# Designing a minibinder against a Micromonosporaceae permease

The target is a permease from Micromonosporaceae, possibly just one domain of it.

Target sequence: MAYSLLVNEPFVLGDAKAVRWVVHPPQDPYGDGYVYAIATELHEDGMTAATIAKVDGIYVDLATTLSGFMESLAADWQGWDGIRTWQSLGRELTIDARHDGRGQVSLGVTLRAPGLDRDDTAWSATTTFVVEAGEEMTRLAADLTHFLRP

Starting minibinder sequence: GKALIIIIEDKNGKTAKVTIPIPPGFDMDSAKNKRSPVELAYGLIEQQIASKFNPDDVKVVKINGKEIAPEDLTEEEAKKVVDKVLEELKNQ

The predicted pose of the binder on its target:
């Protein structure tokens, strides 16, 4: 698994040249820090999906943010029951996390067409990534937190 | 300080609370500024319901005491309620 934290480089989970989830640097379209826009992509054999996810900005409780969610998964390395879910404000990006009880976390990454008042009839695409609980999840969460910092 | 205070309550008395601060000097009359708090508030309501509740058990959503029934919960309804709250906070 490879990451990139260089200036203007996207965040990447998975294989940089194959199956991957890509996150681009956040933008502040309203200029007030409440809502950020994040371009994001899923790449698989024969499929590329892309959307723009609206996410919380700098004023909300850290625990409700994407990076805070990922950090909470890392902290619970011993496991949890069922599926833990985070979604962007417009449901363009959803992370579903399951712990197998054997040291692995399955991260289901779903992208959906943008639209605040749209029902669920638009396109969606899902790819699952497996990450070792503990150090790998902690590093992933830390890298994503640093990448998403304004 | 001023804030949008969101409370979600289910039929069993389970609650979640989300607070969205409104910094001093925020222009509550600007359409641009009103859109970002509404988008954030509605998105967080949906996020909290999806992550913490069985949606069928949600009884009510409140924004600064103003109620939205779950069957009426849309972005447009949330916008109406947030706009009223922001106007009331402006006059404090």
């Amino acid at each position: 698994m490879a990451y990139s934290l260089l200036v203007n480089e996207p965040f990447v989970l998975g294989d940089a040249k194959a199956v991957r989830w890509v996150v681009h640097p956040p933008q502040d379209p309203y200029g007030d820090g409440y809502v950020y826009a994040i371009a994001t992509e899923l790449h698989e054999d024969g499929m590329t999906a892309a959307t723009i996810a609206k996410v919380d900005g700098i004023y909300v409780d850290l625990a409700t943010t994407l990076s805070g969610f990922m950090e909470s998964l890392a902290a619970d390395w011993q496991g949890w029951d069922g599926i833990r879910t985070w979604q962007s404000l417009g449901r363009e990006l959803t992370i579903d996390a399951r712990h197998d009880g054997r040291g692995q976390v399955s991260l289901g990454v779903t992208l959906r067409a943008p639209g605040l008042d749209r029902d669920d009839t638009a396109w969606s695409a899902t790819t699952t990534f497996v990450v070792e609980a503990g150090e790998e999840m902690t590093r992933l969460a830390a890298d994503l937190t640093h990448f998403l910092r304004p | 300080g001023k804030a949008l205070i969101i409370i979600i309550e289910d039929k069993n008395g389970k609650t979640a609370k989300v607070t969205i601060p409104i910094p001093p000097g925020f222009d509550m009359d600007s359409a641009k500024n009103k859109r970002s708090p509404v988008e954030l508030a509605y998105g967080l309501i949906e996020q909290q319901i999806a992550s913490k509740f069985n949606p069928d058990d949600v009884k009510v959503v409140k924004i600064n005491g103003k109620e939205i029934a779950p069957e009426d919960l849309t972005e447009e309804e949330a916008k109406k309620v947030v706009d009223k709250v922001l106007e009331e906070l402006k006059n404090q």

All structures and outcomes described here are computed predictions, and none has been measured.

## Trial 1

Two substitutions enter the binder's first helix: R to F at position 35 and E to D at position 46. R35 has no stable target contact, and E46 only grazes target Q87.

The prediction is essentially unchanged, so the starting sequence remains the working design. F35 rests against target Y30, while D46 hydrogen-bonds to Q87 and forms salt bridges with R91 and R118. Added contacts need not make a better design.

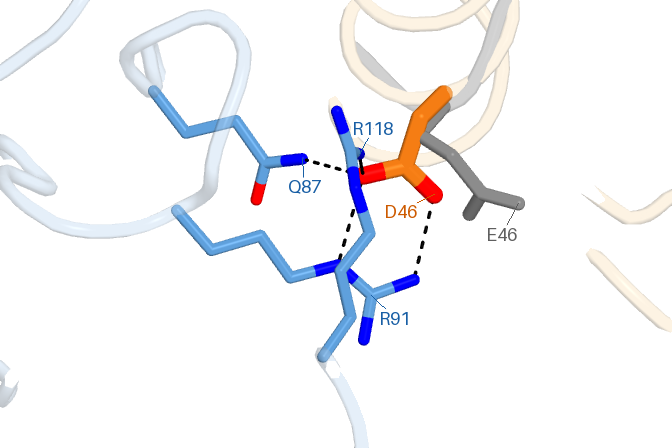
E to D at position 46 with target Q87, R91 and R118, showing the old side chain in gray, the new in orange and target residues in blue. Each close-up shows one of several predicted models, with close polar atoms joined by dashes; a bond that most other predictions lack is treated as absent in the text.

## Trial 2

The substitution is E to Q at position 39, in the same helix. E39 hydrogen-bonds to target Y30 and forms a salt bridge with K54.

The modelled interface deteriorates, and E39 stays. Glutamine keeps the hydrogen bond and still touches K54, but cannot form a salt bridge. Since the two side chains are similar in size, the missing charge is the likely cause.

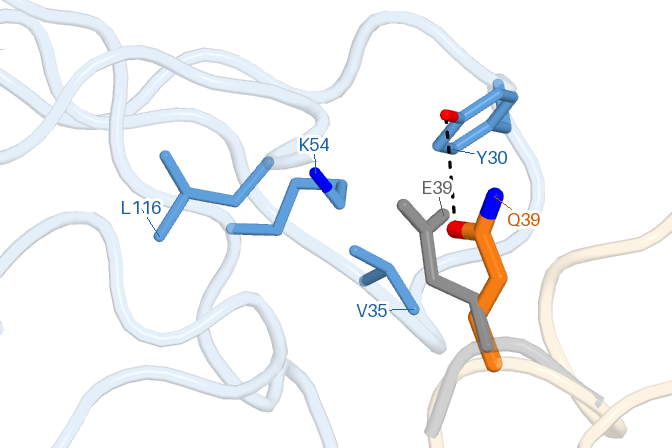
E to Q at position 39, with target Y30, V35, K54 and L116.

## Trial 3

Next is P to L at position 37, where the helical proline lies against target Y34.

This variant comes out ahead in the prediction, and L37 joins the working design. Its partner is still Y34, so no new contact explains the gain. A larger, more flexible hydrophobic side chain may cover the aromatic ring better.

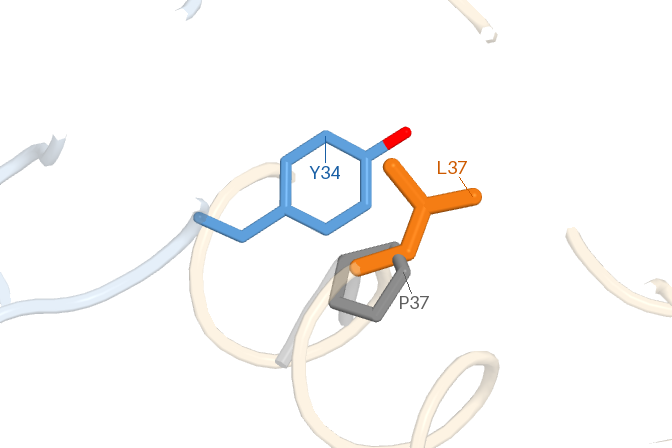
P to L at position 37, with target Y34.

## Trial 4

Farther along the helix comes Q to R at position 47. Q47 lies against target Q87 and hydrogen-bonds to its backbone.

The modelled interface improves, and R47 is carried forward. Arginine keeps both interactions and adds a salt bridge to target D56, a hydrogen bond to the T64 backbone and packing against W86. Elsewhere, binder E46 pairs with target R91, and binder L44 loses V60. Arginine's reach and charged, hydrogen-donating tip probably suit this cluster of acceptors.

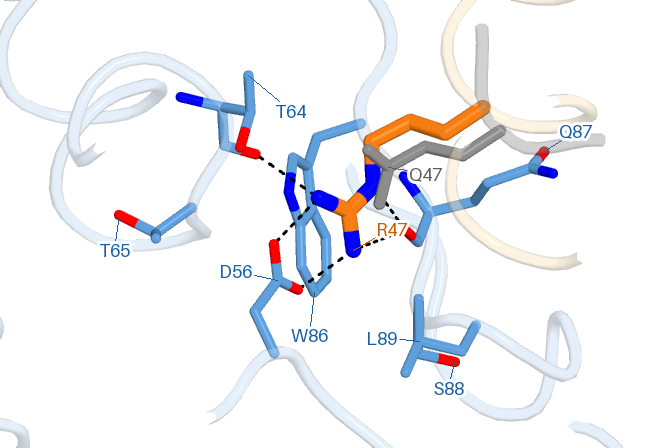
Q to R at position 47, with target residues including D56, T64, W86 and Q87.

## Trial 5

This trial pairs T to I at position 19, in the binder's second strand, with R to Y at position 47. T19 brushes target Y59, while R47 engages D56, T64, W86 and Q87.

The pair comes out behind in the prediction and is dropped. I19 only skims target V60. Y47 lies against T64, W86 and Q87 without the salt bridge or hydrogen bonds. Binder I20 loses target Y34, and binder P21 and P23 lose Y59, despite some new packing against I58 and Y34. This trial alone cannot apportion the loss.

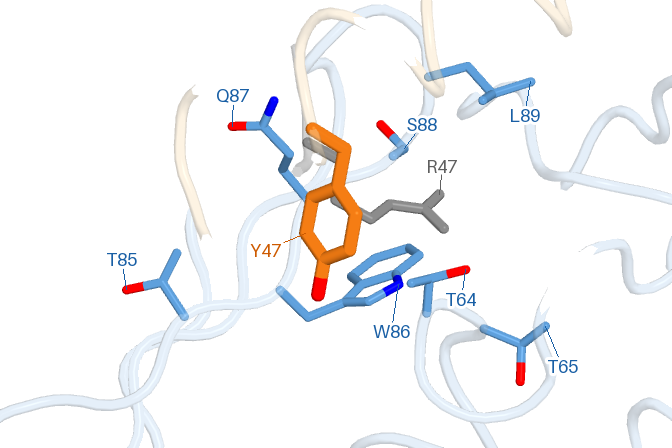
R to Y at position 47, with target residues including T64, W86 and Q87.

## Trial 6

Now R to Y at position 47 is made alone, replacing the arginine that bridges to target D56 and bonds to the T64 and Q87 backbones.

The modelled interface deteriorates, so R47 stays. Tyrosine again offers only packing, and binder I20, P21 and P23 lose the same contacts as before. This substitution is sufficient for a loss, suggesting that aromatic bulk cannot replace arginine's polar interactions.

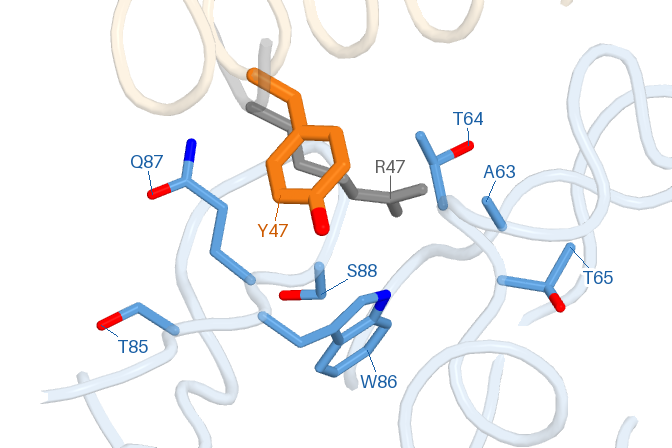
R to Y at position 47 alone, with target residues including T64, W86 and Q87.

## Trial 7

The substitutions are P to K at position 23, in the loop after the second strand, and E to L at position 46. P23 rests against target Y59, and E46 forms a salt bridge with R91.

Together they come out ahead in the prediction, and both enter the working design. K23 lies against target D32, Y34 and Y59, hydrogen-bonds to the D32 backbone and uses its own backbone to bond to Y34. L46 gives up the salt bridge and only brushes Q87 and L116. Lysine has the richer contacts, but neither substitution can be credited separately.

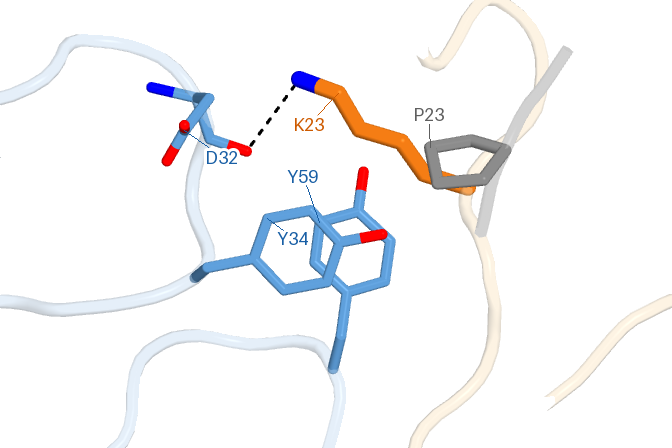
P to K at position 23, with target D32, Y34 and Y59.

## Trial 8

Here the substitution is A to L at position 50, a helix residue in marginal contact with target Q87.

The variant falls behind in the prediction, and A50 is retained. Leucine does settle against Q87, so the contacts do not explain the loss. A bulky hydrophobic group may be a poor neighbor for this polar residue.

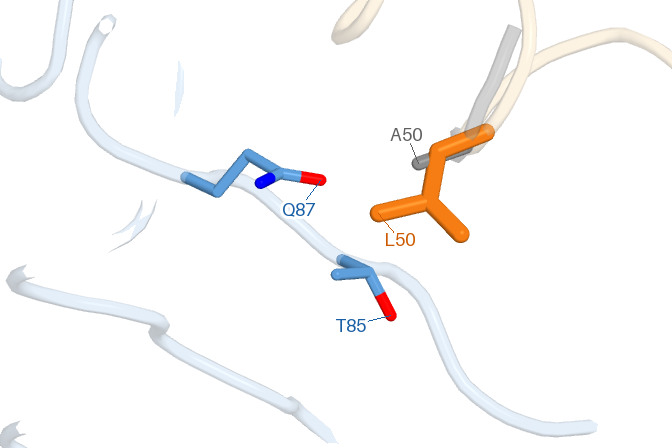
A to L at position 50, with target T85 and Q87.

## Trial 9

Back in the loop, the substitution is K to F at position 23. K23 contacts target D32, Y34 and Y59.

The modelled interface deteriorates, and the working design keeps K23. Phenylalanine preserves the backbone hydrogen bond to Y34 and touches I58, but loses the bond to D32 and lysine's packing. Binder E39 also trades packing against V35 for Y30. The site seems to prefer a flexible chain with a hydrogen-bond donor at its tip.

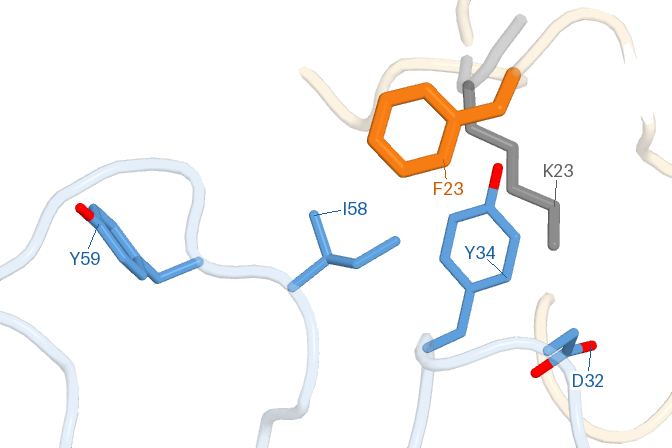
K to F at position 23, with target D32, Y34, I58 and Y59.

## Trial 10

The substitution is K to R at position 32, in the first helix. Binder K32 only grazes target D32.

The prediction stays about level, and K32 remains. Arginine makes only glancing contact with target Y30 and D32, as might be expected for a conservative exchange at the interface's edge.

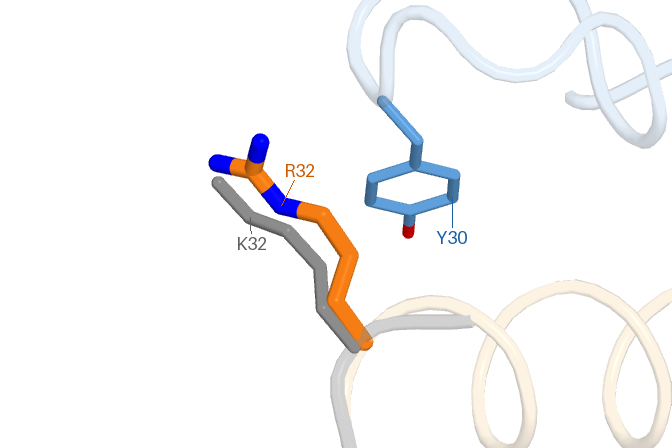
K to R at position 32, with target Y30.

## Trial 11

This trial makes E to N at position 39. E39 hydrogen-bonds to target Y30, lies against V35 and pairs with K54.

Asparagine comes out behind in the prediction and is discarded. Only the Y30 bond survives, and binder L40 loses target D56. Both neutral amides tried here keep that bond yet lose ground, which points to the K54 salt bridge as the important feature.

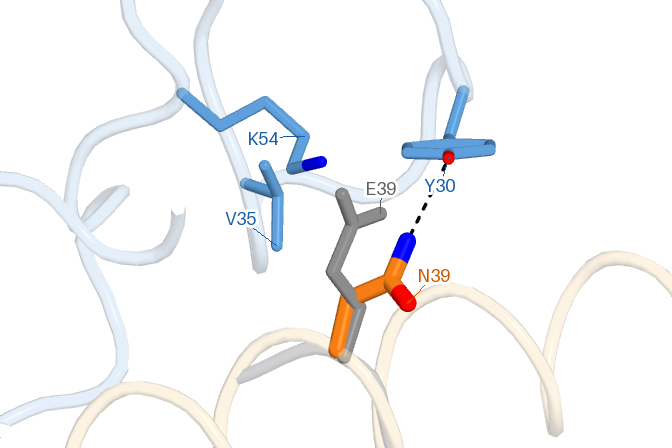
E to N at position 39, with target Y30, V35 and K54.

## Trial 12

Two helix substitutions are combined: N to P at position 33 and G to I at position 43. N33 brushes target D32, and G43 brushes L89.

The modelled interface deteriorates sharply, and neither is kept. P33 has no stable contact, while I43 presses against target L89 and L116. The binder shifts, gaining contacts around Y30 and D32 but losing its packing from P21 and K23 to Y59 and its bond from E39 to Y30. Isoleucine may wedge the surfaces apart, or proline may distort the helix.

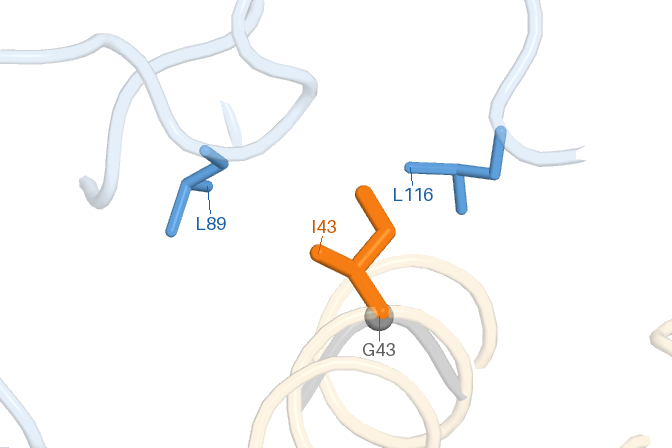
G to I at position 43, with the old binder laid onto the new pose and target L89 and L116 drawn.

## Trial 13

The next pair is K to Y at position 32 and G to V at position 43. The old residues lightly touch target D32 and L89, respectively.

This variant comes out far behind in the prediction and is dropped. The binder cannot be placed reliably, so no new contacts can be read. Both variants with a branched side chain at position 43 suffer large losses, hinting at limited room, although each carries a second substitution.

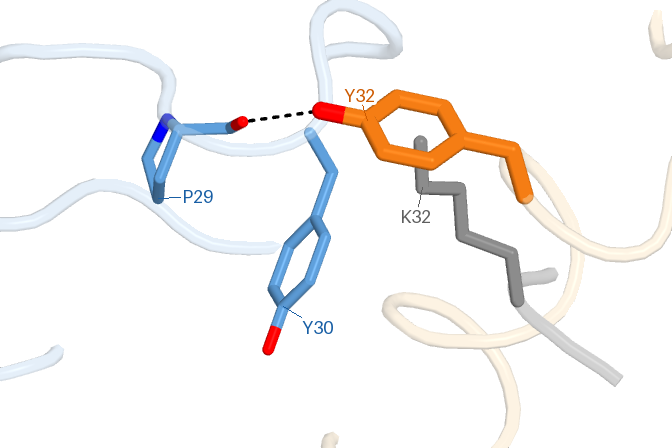
K to Y at position 32, with target P29 and Y30.

## Trial 14

In the second strand, the substitution is P to D at position 21. P21 rests against target Y59, and its backbone hydrogen-bonds to Y34.

The modelled interface is about as good as before, and P21 stays. Aspartate keeps both contacts and adds a backbone-to-backbone hydrogen bond with Y59. Proline lacks the backbone NH that aspartate offers, but its rigidity may compensate.

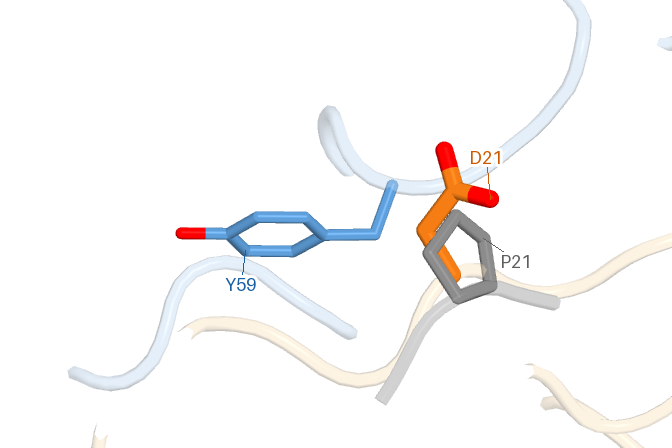
P to D at position 21, with target Y59.

## Trial 15

Two starting residues return: K to P at position 23 and R to Q at position 47. K23 contacts target D32, Y34 and Y59, and R47 contacts D56, T64, W86 and Q87.

The modelled interface deteriorates greatly, so K23 and R47 remain. P23 merely skims Y34, and Q47 keeps only the hydrogen bond to the Q87 backbone. Weakening two separate attachment points probably explains the size of the loss, though their shares are unknown.

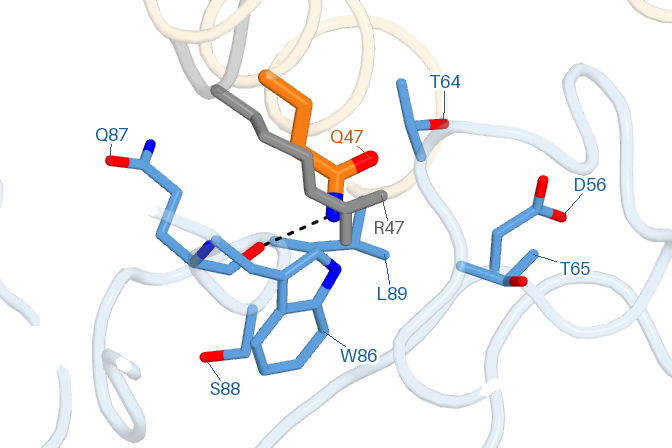
R to Q at position 47, with target residues including D56, T64, W86 and Q87.

## Trial 16

The substitution is R to D at position 47, where arginine pairs with target D56 and bonds to the T64 and Q87 backbones.

The variant lands far behind in the prediction and is set aside. Aspartate manages only faint contact with Q87. It is probably too short for this site, and its negative charge suits neither D56 nor the backbone oxygens.

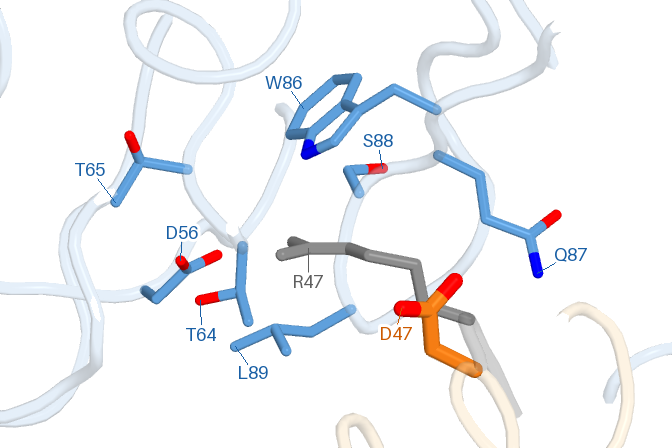
R to D at position 47, with target residues including D56, T64 and Q87.

## Trial 17

This trial combines L to Q at position 37 with R to P at position 47. L37 lies against target Y34, and R47 engages D56, T64, W86 and Q87.

The modelled interface deteriorates, and the working design is unchanged. Q37 still touches Y34, but P47 has no stable partner, and binder P21 and K23 lose target Y59. Losing arginine is a likely contributor, and proline may strain the helix, but neither substitution is isolated.

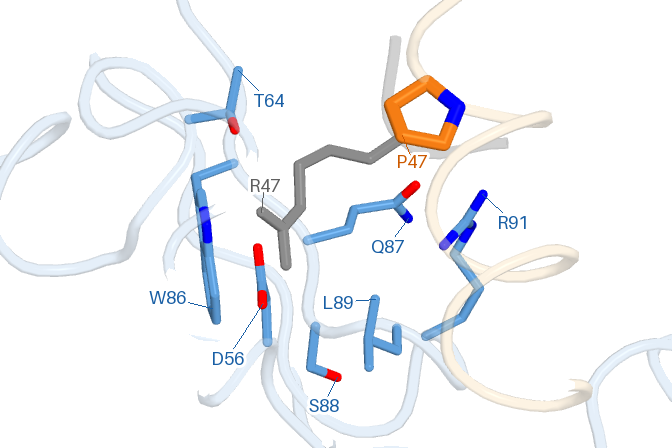
R to P at position 47, with target residues including D56, T64, W86 and Q87.

## What the target wants from a binder

The best design is the one formed in trial 7, carrying K23, L37, L46 and R47. It comes out far ahead of the start in the prediction, and its interface is modelled with confidence.

Final sequence: GKALIIIIEDKNGKTAKVTIPIKPGFDMDSAKNKRSLVELAYGLILRQIASKFNPDDVKVVKINGKEIAPEDLTEEEAKKVVDKVLEELKNQ

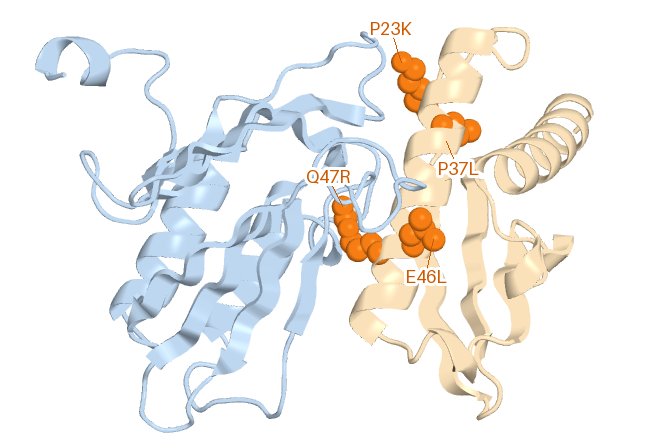
The final complex, with the target in pale blue, the binder in pale orange and side chains that differ from the start as orange spheres.

The predictions favor two charged anchors on the binder's first helix. Position 47 wants arginine, which pairs with target D56 and bonds to the T64 and Q87 backbones. Position 39 wants glutamate, which pairs with target K54 and bonds to Y30. In the loop, they favor a long, flexible lysine at position 23, reaching target D32, Y34 and Y59.

Hydrophobic packing completes the modelled interface. Binder I20, F26, L37 and L40 gather around target Y34, with leucine preferred to proline at position 37. Binder L40 and L44 cover target L89, and binder Y42 meets L116. Positions 21 and 32 tolerate aspartate and arginine, respectively, and a salt bridge from position 46 appears dispensable.

The predictions argue against neutral amides at position 39, against tyrosine, glutamine or aspartate at 47, and against phenylalanine at 23 or leucine at 50. More tentatively, since the evidence comes from paired substitutions, they favor keeping glycine at 43 and avoiding new prolines in the helix.